# Mutating a minibinder against a Moritella HPt domain

The target was an HPt domain-containing protein from Moritella.

Target sequence: MNIDISDSLRHFFGRYSEERRLPLYRALVEELVNIHQQTALVDNDEKLNALKHQLKGICRYLSLALDEQINMMATLGQLHCLTDNIYGQVAAIEDEL

Starting binder sequence: NNGKTFEEAMEEAEEALKKVYEEMIKEVEEAGENAEEEKQELLVLFFKILLLIARYLYSIFNN

Predicted complex (target, then binder):
Amino acid sequence: MNIDISDSLRHFFGRYSEERRLPLYRALVEELVNIHQQTALVDNDEKLNALKHQLKGICRYLSLALDEQINMMATLGQLHCLTDNIYGQVAAIEDEL
Amino acid sequence: NNGKTFEEAMEEAEEALKKVYEEMIKEVEEAGENAEEEKQELLVLFFKILLLIARYLYSIFNN
């Protein structure tokens, strides 16, 4: 739970002009919320692995080093909590944009 | 196999989409009114496509 991704997120969005960051940030939030909602809907191993892979893909694209933390999630409930934490940190950065 | 990493595949996809994006931006600028709003909508659309690629591409590479 001691994940801090704020500097990596600021670095990633720094590649875009200031007026473009907020709409792009919101697009990222929508994808994270979609994954978060799916962790609450189904409880089976195939869905868990698919959602872990989807989250890892997004995180690697953003240069967030979270592969090990995501790999440790053994249940959809655990992944739901991790995704909520990631969303919360992304939301905190929105106030700075 | 191809020997391509996830990161290399994402860079290639982003570069290919960037070329399409730039062509569409020219068309929007030539069309006239509301060009700035339409360009922002295109930027967001292309970013969403990249996020979808990232979500589903990882499973192919198992990285």
């Amino acid at each position: 739970m001691n994940i801090d991704i704020s500097d990596s997120l600021r670095h990633f969005f720094g590649r875009y002009s200031e007026e473009r960051r907020l709409p792009l940030y919101r697009a990222l939030v929508e994808e994270l919320v979609n994954i978060h909602q799916q962790t609450a809907l189904v409880d089976n191993d195939e869905k868990l692995n698919a959602l872990k892979h989807q989250l890892k893909g997004i995180c690697r694209y953003l240069s967030l080093a979270l592969d090990e933390q995501i790999n440790m999630m053994a249940t959809l409930g655990q992944l739901h909590c991790l995704t909520d934490n990631i969303y919360g940190q992304v939301a905190a950065i929105e106030d700075e944009l | 196999n191809n020997g391509k990493t996830f990161e290399e595949a994402m860079e290639e996809a982003e570069e290919a989409l960037k070329k399409v994006y730039e062509e569409m931006i020219k068309e929007v600028e030539e069309a006239g009114e509301n060009a700035e709003e339409e360009k922002q909508e295109l930027l967001v659309l292309f970013f969403k496509i990249l996020l979808l690629i990232a979500r589903y591409l990882y499973s192919i590479f198992n990285n």

All structures and outcomes described here were computed, and none was confirmed by experiment.

## 1. L51→F + Y56→V

The mutant L51→F + Y56→V ranked lower than the starting sequence, which remained the working design. On the binder's second helix, L51 had nestled among target L28, E31 and Y61, while Y56 had rested against target Q54. The mutant could not be placed reliably on the target, so its contacts were unknown, and either mutation could have been responsible.

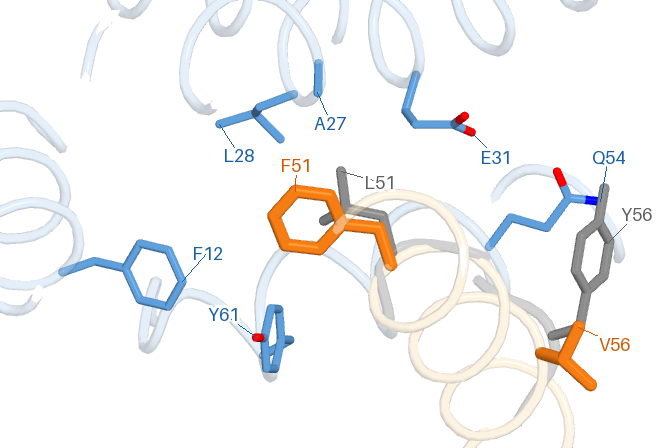
L51→F + Y56→V overlaid on the earlier pose, with old side chains gray, new ones orange, and target F12, A27, L28, E31, Q54 and Y61 blue. Each close-up shows one of several predicted models, with close polar atoms joined by dashes; only those that persist from model to model count as bonds in the text.

## 2. Y21→I + A54→L

Predicted affinity decreased sharply with Y21→I + A54→L, and both were dropped. Y21, on the binder's first helix, had only grazed target R20, whereas A54 on the second had sat against target Y61. No dependable complex emerged. Leucine may have needed more room than the alanine site offered, although the pair did not isolate that effect.

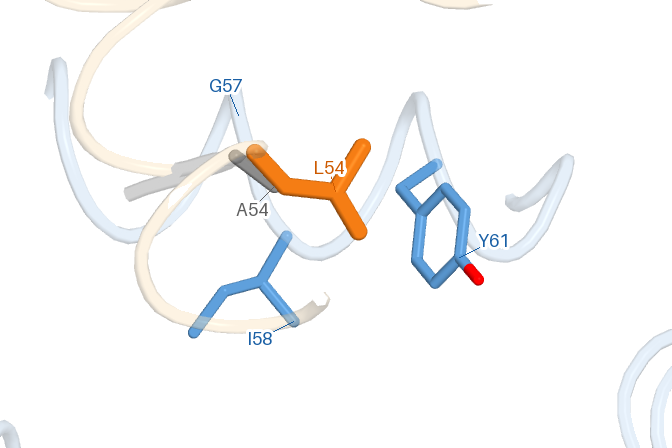
A54→L overlaid on the earlier pose, beside target G57, I58 and Y61.

## 3. E14→Q + A54→T

The calculation strongly disfavored E14→Q + A54→T, leaving the working design unchanged. Glutamine removed the charge with which E14, on the binder's first helix, had formed a salt bridge to target R15. Threonine added a branched, polar group where alanine had met target Y61. Either could have hurt, and the mutant's placement was too uncertain to tell.

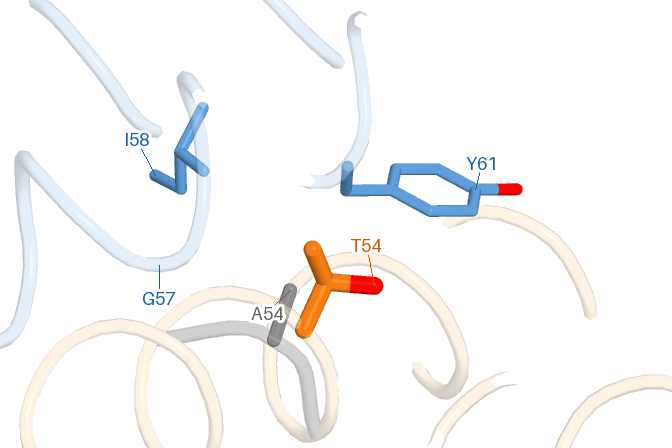
A54→T superimposed on the earlier pose, with target G57, I58 and Y61.

## 4. A54→Y

On its own, A54→Y made predicted binding much weaker and was discarded. A large ring replaced the methyl group that had touched target Y61, and no convincing binding mode remained. Leucine, threonine and tyrosine differ in chemistry but are all larger than alanine, so the simplest inference was that the helix approached the target too closely here to accept extra bulk.

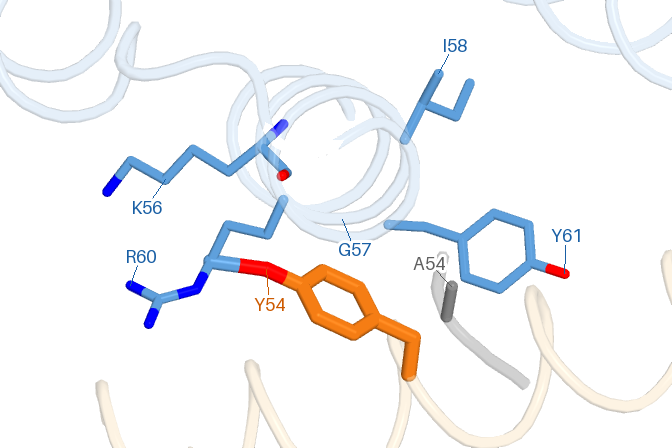
A54→Y with target K56, G57, I58, R60 and Y61.

## 5. Y21→L + A35→V

With Y21→L + A35→V the binder ranked higher, and this mutant became the working design. The contacts did not explain why. L21 gave up tyrosine's glancing touch on target R20, and position 35, on the binder's second helix, made no consistent target contact as either residue. An effect on the binder's own fold was possible, but neither mutation was tested alone.

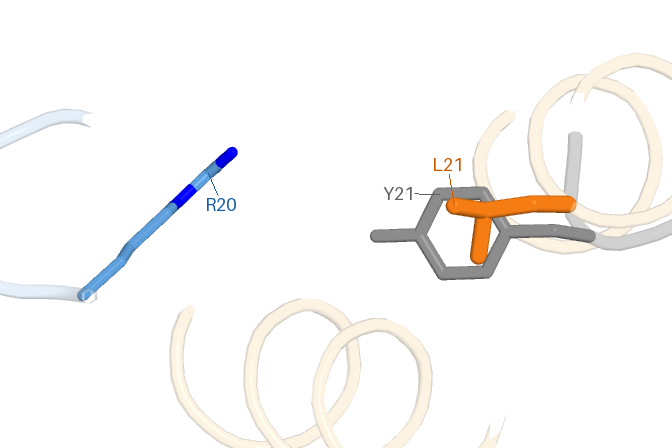
Y21→L with target R20.

## 6. L51→I

Predicted affinity increased with L51→I, which was carried forward. Isoleucine kept leucine's contacts with target L28, E31 and Y61 and also reached A27 and I58. The two side chains are the same size, so the gain probably came from a shape better matched to this largely hydrophobic pocket.

The surrounding interface adjusted too. Binder E14 traded its salt bridge with target R15 for a hydrogen bond to Y16, and binder L43 shifted from target L24 to P23, which binder Q40 no longer touched. Binder K18 ended up near target R20, bringing like charges together.

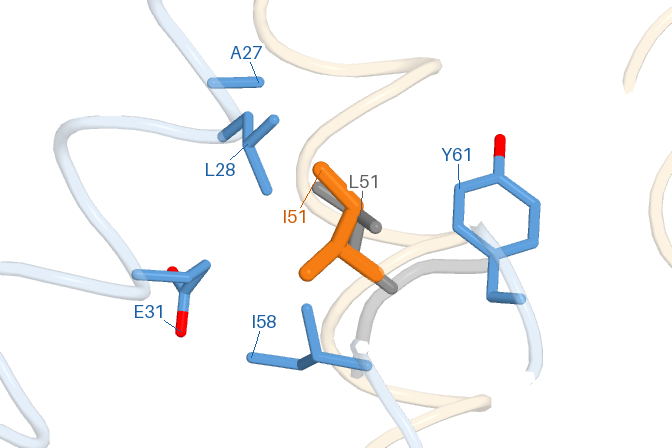
L51→I among target A27, L28, E31, I58 and Y61.

## 7. R55→S + N62→S

Predicted binding was weaker for R55→S + N62→S, so neither was kept. Binder R55 had formed a salt bridge with target E31, hydrogen-bonded to N34 and Q54, and lain along I35 and I58. The short serine reached only Q54. Position 62, near the binder's C terminus, merely brushed target H53 before and after. Losing the arginine's network looked the likelier cause in this background, though the mutations were not separated.

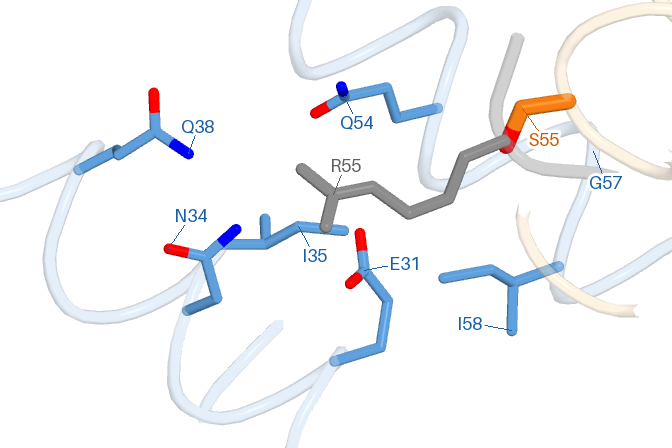
R55→S with target E31, N34, I35, Q54 and I58.

## 8. F47→A + Y56→F

The ranking was essentially unchanged by F47→A + Y56→F, and the working design stayed as it was. F47, midway along the binder's second helix, had covered target Y16, R20, P23 and L24, of which alanine retained P23 and L24. Binder F56 touched target Q54 as the tyrosine had, without needing a hydroxyl. Meanwhile binder E14 gained packing and a hydrogen bond with target Y61, which may have helped offset the missing ring.

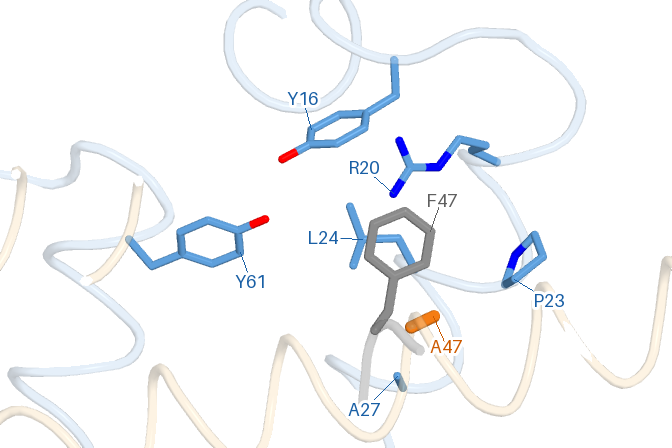
F47→A with target Y16, R20, P23 and L24.

## 9. E7→D + I51→N

The mutant E7→D + I51→N ranked far lower and was set aside, with no trustworthy pose to inspect. Aspartate kept the charge but shortened the first-helix side chain that had paired with target R60. Asparagine put a polar amide where isoleucine had met target A27, L28, E31, I58 and Y61. Burying an amide without hydrogen-bond partners is costly, which made I51→N the more plausible culprit.

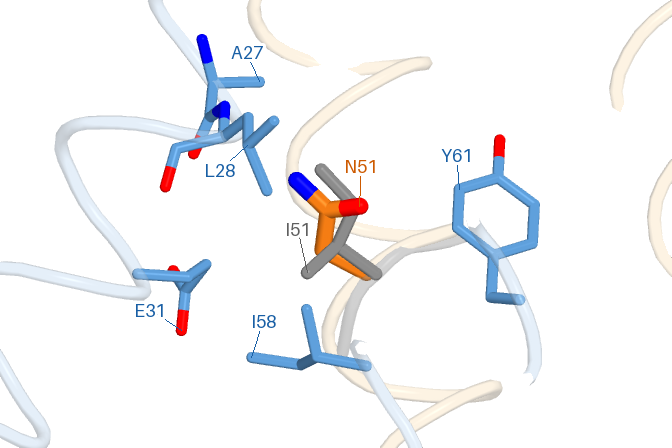
I51→N overlaid on the earlier pose, among target A27, L28, E31, I58 and Y61.

## 10. K18→E + I51→F

The calculation favored K18→E + I51→F, and both entered the working design. On the binder's first helix, E18 replaced a likely repulsion from target R20 with a salt bridge. Binder F51 kept all of isoleucine's partners and extended to target L24 and L62. Nearby, binder E14 and L50 engaged target Y61, and binder N62 hydrogen-bonded to target R60. Some contacts lapsed, including the hydrogen bond from binder R55 to target N34.

Both mutations made chemical sense, and neither could take sole credit. Phenylalanine evidently could fit here, suggesting that the first mutant had suffered from Y56→V or from its different background.

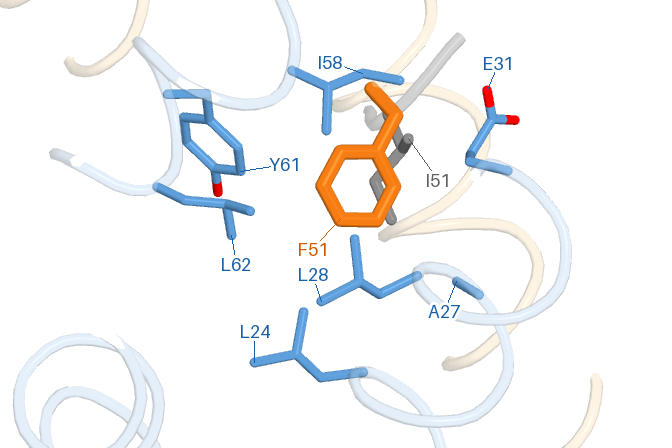
I51→F among target L24, A27, L28, E31, I58, Y61 and L62.

## 11. F51→V

F51→V decreased predicted affinity, so phenylalanine stayed. Valine still touched target E31 and I58 but lost L24, A27, L28, Y61 and L62, and binder R55 came away from target I58. As a lone mutation, this showed that the side chain at 51 mattered in itself. Valine was hydrophobic but apparently too small to fill the pocket.

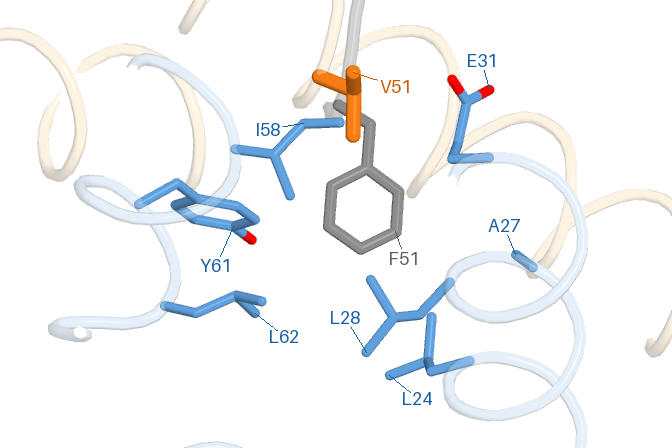
F51→V with target L24, A27, L28, E31, I58, Y61 and L62.

## 12. F6→D + F51→H

Much weaker predicted binding followed F6→D + F51→H, and the pair was rejected. The binder adopted a different pose. F6, on its first helix, had lain against target R60 and Y61, whereas D6 formed a salt bridge with target R20. Binder H51 found no lasting partner on the target. Making both hydrophobic positions more polar probably removed much of what had held the original orientation.

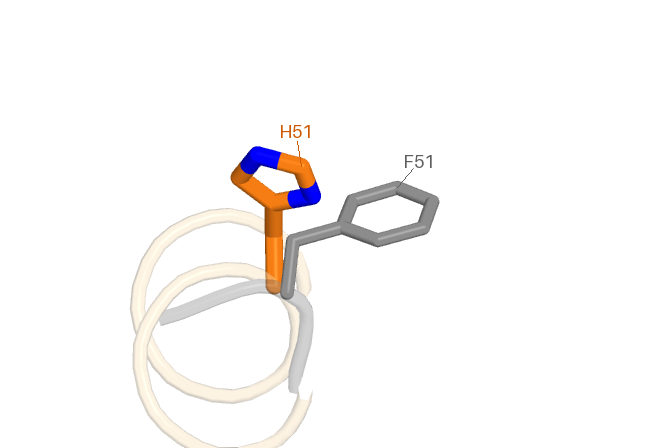
F51→H, with the previous binder superimposed on the mutant's pose.

## 13. L43→A + S59→K

L43→A + S59→K left predicted affinity about the same and was not adopted. On the binder's second helix, L43 had touched target R20 and P23, and alanine kept only P23. Binder position 59 had no stable contact as serine or lysine. The hydrogen bond from binder N62 to target R60 also disappeared, suggesting that neither it nor leucine's extra reach contributed much.

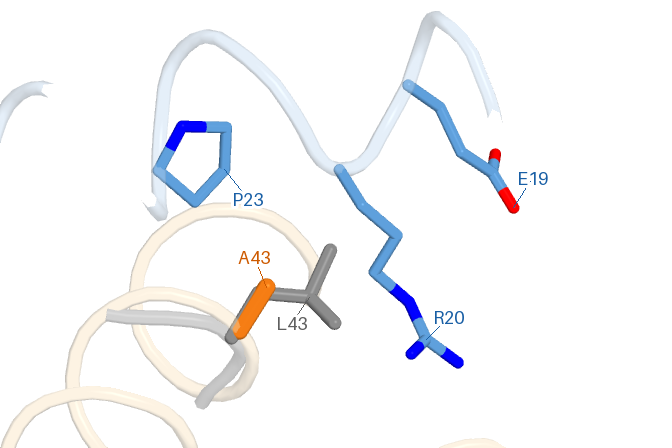
L43→A beside target E19, R20 and P23.

## 14. R55→K + Y58→H

The mutant R55→K + Y58→H ranked about level with the working design, which was retained. Lysine preserved the positive charge and long stem, reproducing the salt bridge to target E31 and the packing against Q54 and I58. A turn further along the binder helix, histidine stayed on target K56 and G57 and picked up H53, but lost tyrosine's contact with R60 and hydrogen bond to D67. Both replacements seemed to do enough of the original job.

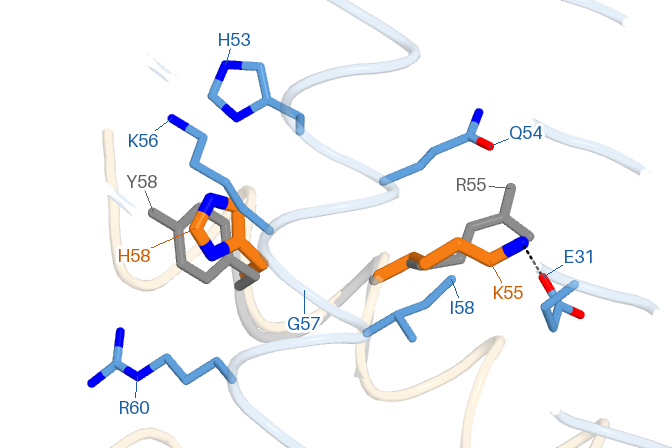
R55→K + Y58→H with target E31, H53, Q54, K56, G57, I58 and R60.

## 15. L50→T + F51→Y

L50→T + F51→Y was heavily disfavored by the calculation and went no further. Binder L50 had leaned on target Y61, next to F51 in its pocket, and the mutant gave no reliable arrangement. Tyrosine's hydroxyl may have been hard to bury among target L24, L28, I58 and L62. Threonine, which is smaller, more polar and less suited to helices than leucine, could also have contributed.

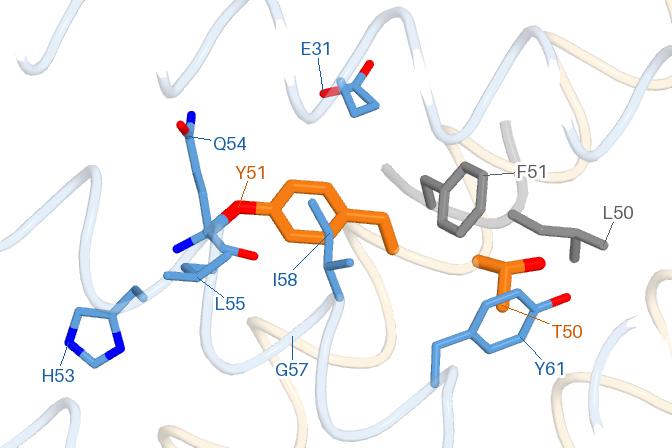
L50→T + F51→Y with target E31, Q54, G57, I58 and Y61.

## 16. R55→S + Y58→F

Predicted binding hardly changed with R55→S + Y58→F, and the working design stood. Binder S55 lost the salt bridge to target E31 but hydrogen-bonded to the backbone of Q54. Binder F58 kept its ring against target K56, G57 and R60 without the bond to D67. Elsewhere, binder F47 and F51 shed some packing, while V44 reached target A27. Since R55→S had earlier been part of a lower-ranking mutant, the arginine's value appeared to depend on context.

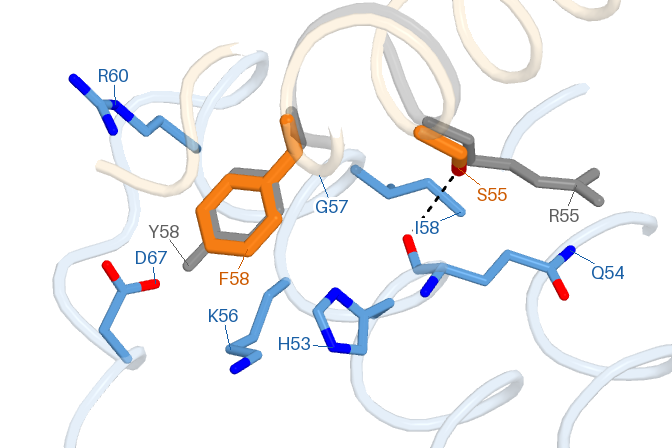
R55→S + Y58→F with target Q54, K56, G57, I58, R60 and D67.

## 17. F47→L

F47→L caused a large decrease in predicted affinity and was not kept. Leucine held on to target L24 but exchanged Y16, R20 and P23 for A27 and Y61, and binder E14 lost its packing against target Y16. Losing the ring was not a sufficient explanation, because alanine had been tolerated here alongside Y56→F in an earlier background. The contacts did not account for so large a difference.

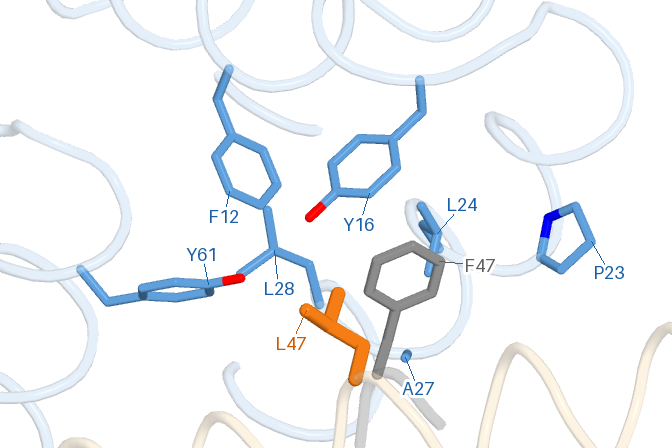
F47→L with target Y16, P23, L24, A27 and Y61.

## The final design and the target's preferences

The best design was mutant 10, which ranked far higher than the start and differed from it by K18→E + Y21→L + A35→V + L51→F.

Final binder sequence: NNGKTFEEAMEEAEEALEKVLEEMIKEVEEAGENVEEEKQELLVLFFKILFLIARYLYSIFNN

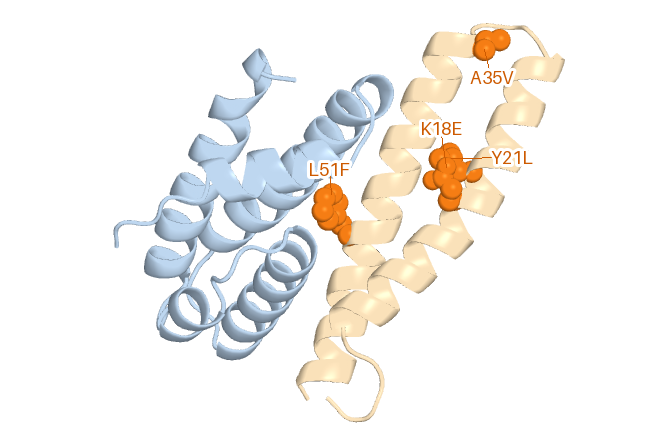
The whole final complex, with the target pale blue, the binder pale orange, and side chains that differ from the start as orange spheres.

The predictions favored a hydrophobic core on the binder's second helix. Position 51 called for a sizeable nonpolar side chain in the pocket around target L28, I58 and Y61, where isoleucine outranked leucine and phenylalanine outranked valine. Binder position 54 did best as alanine, close against target Y61, which binder F6, M10 and L50 also surrounded. Phenylalanine was the safest choice at binder position 47.

Around that core, the favored design matched charges, pairing binder E7, E18 and E41 with target R60, R20 and R26, and binder K48 and R55 with target E30 and E31. Binder positions 43, 55 and 58 were more forgiving in some combinations, with 58 accepting each ring tried. The calculation disfavored leucine at 47, valine at 51, and every mutant that enlarged 54 or put a polar group at 51, although those polar changes always came with a second mutation.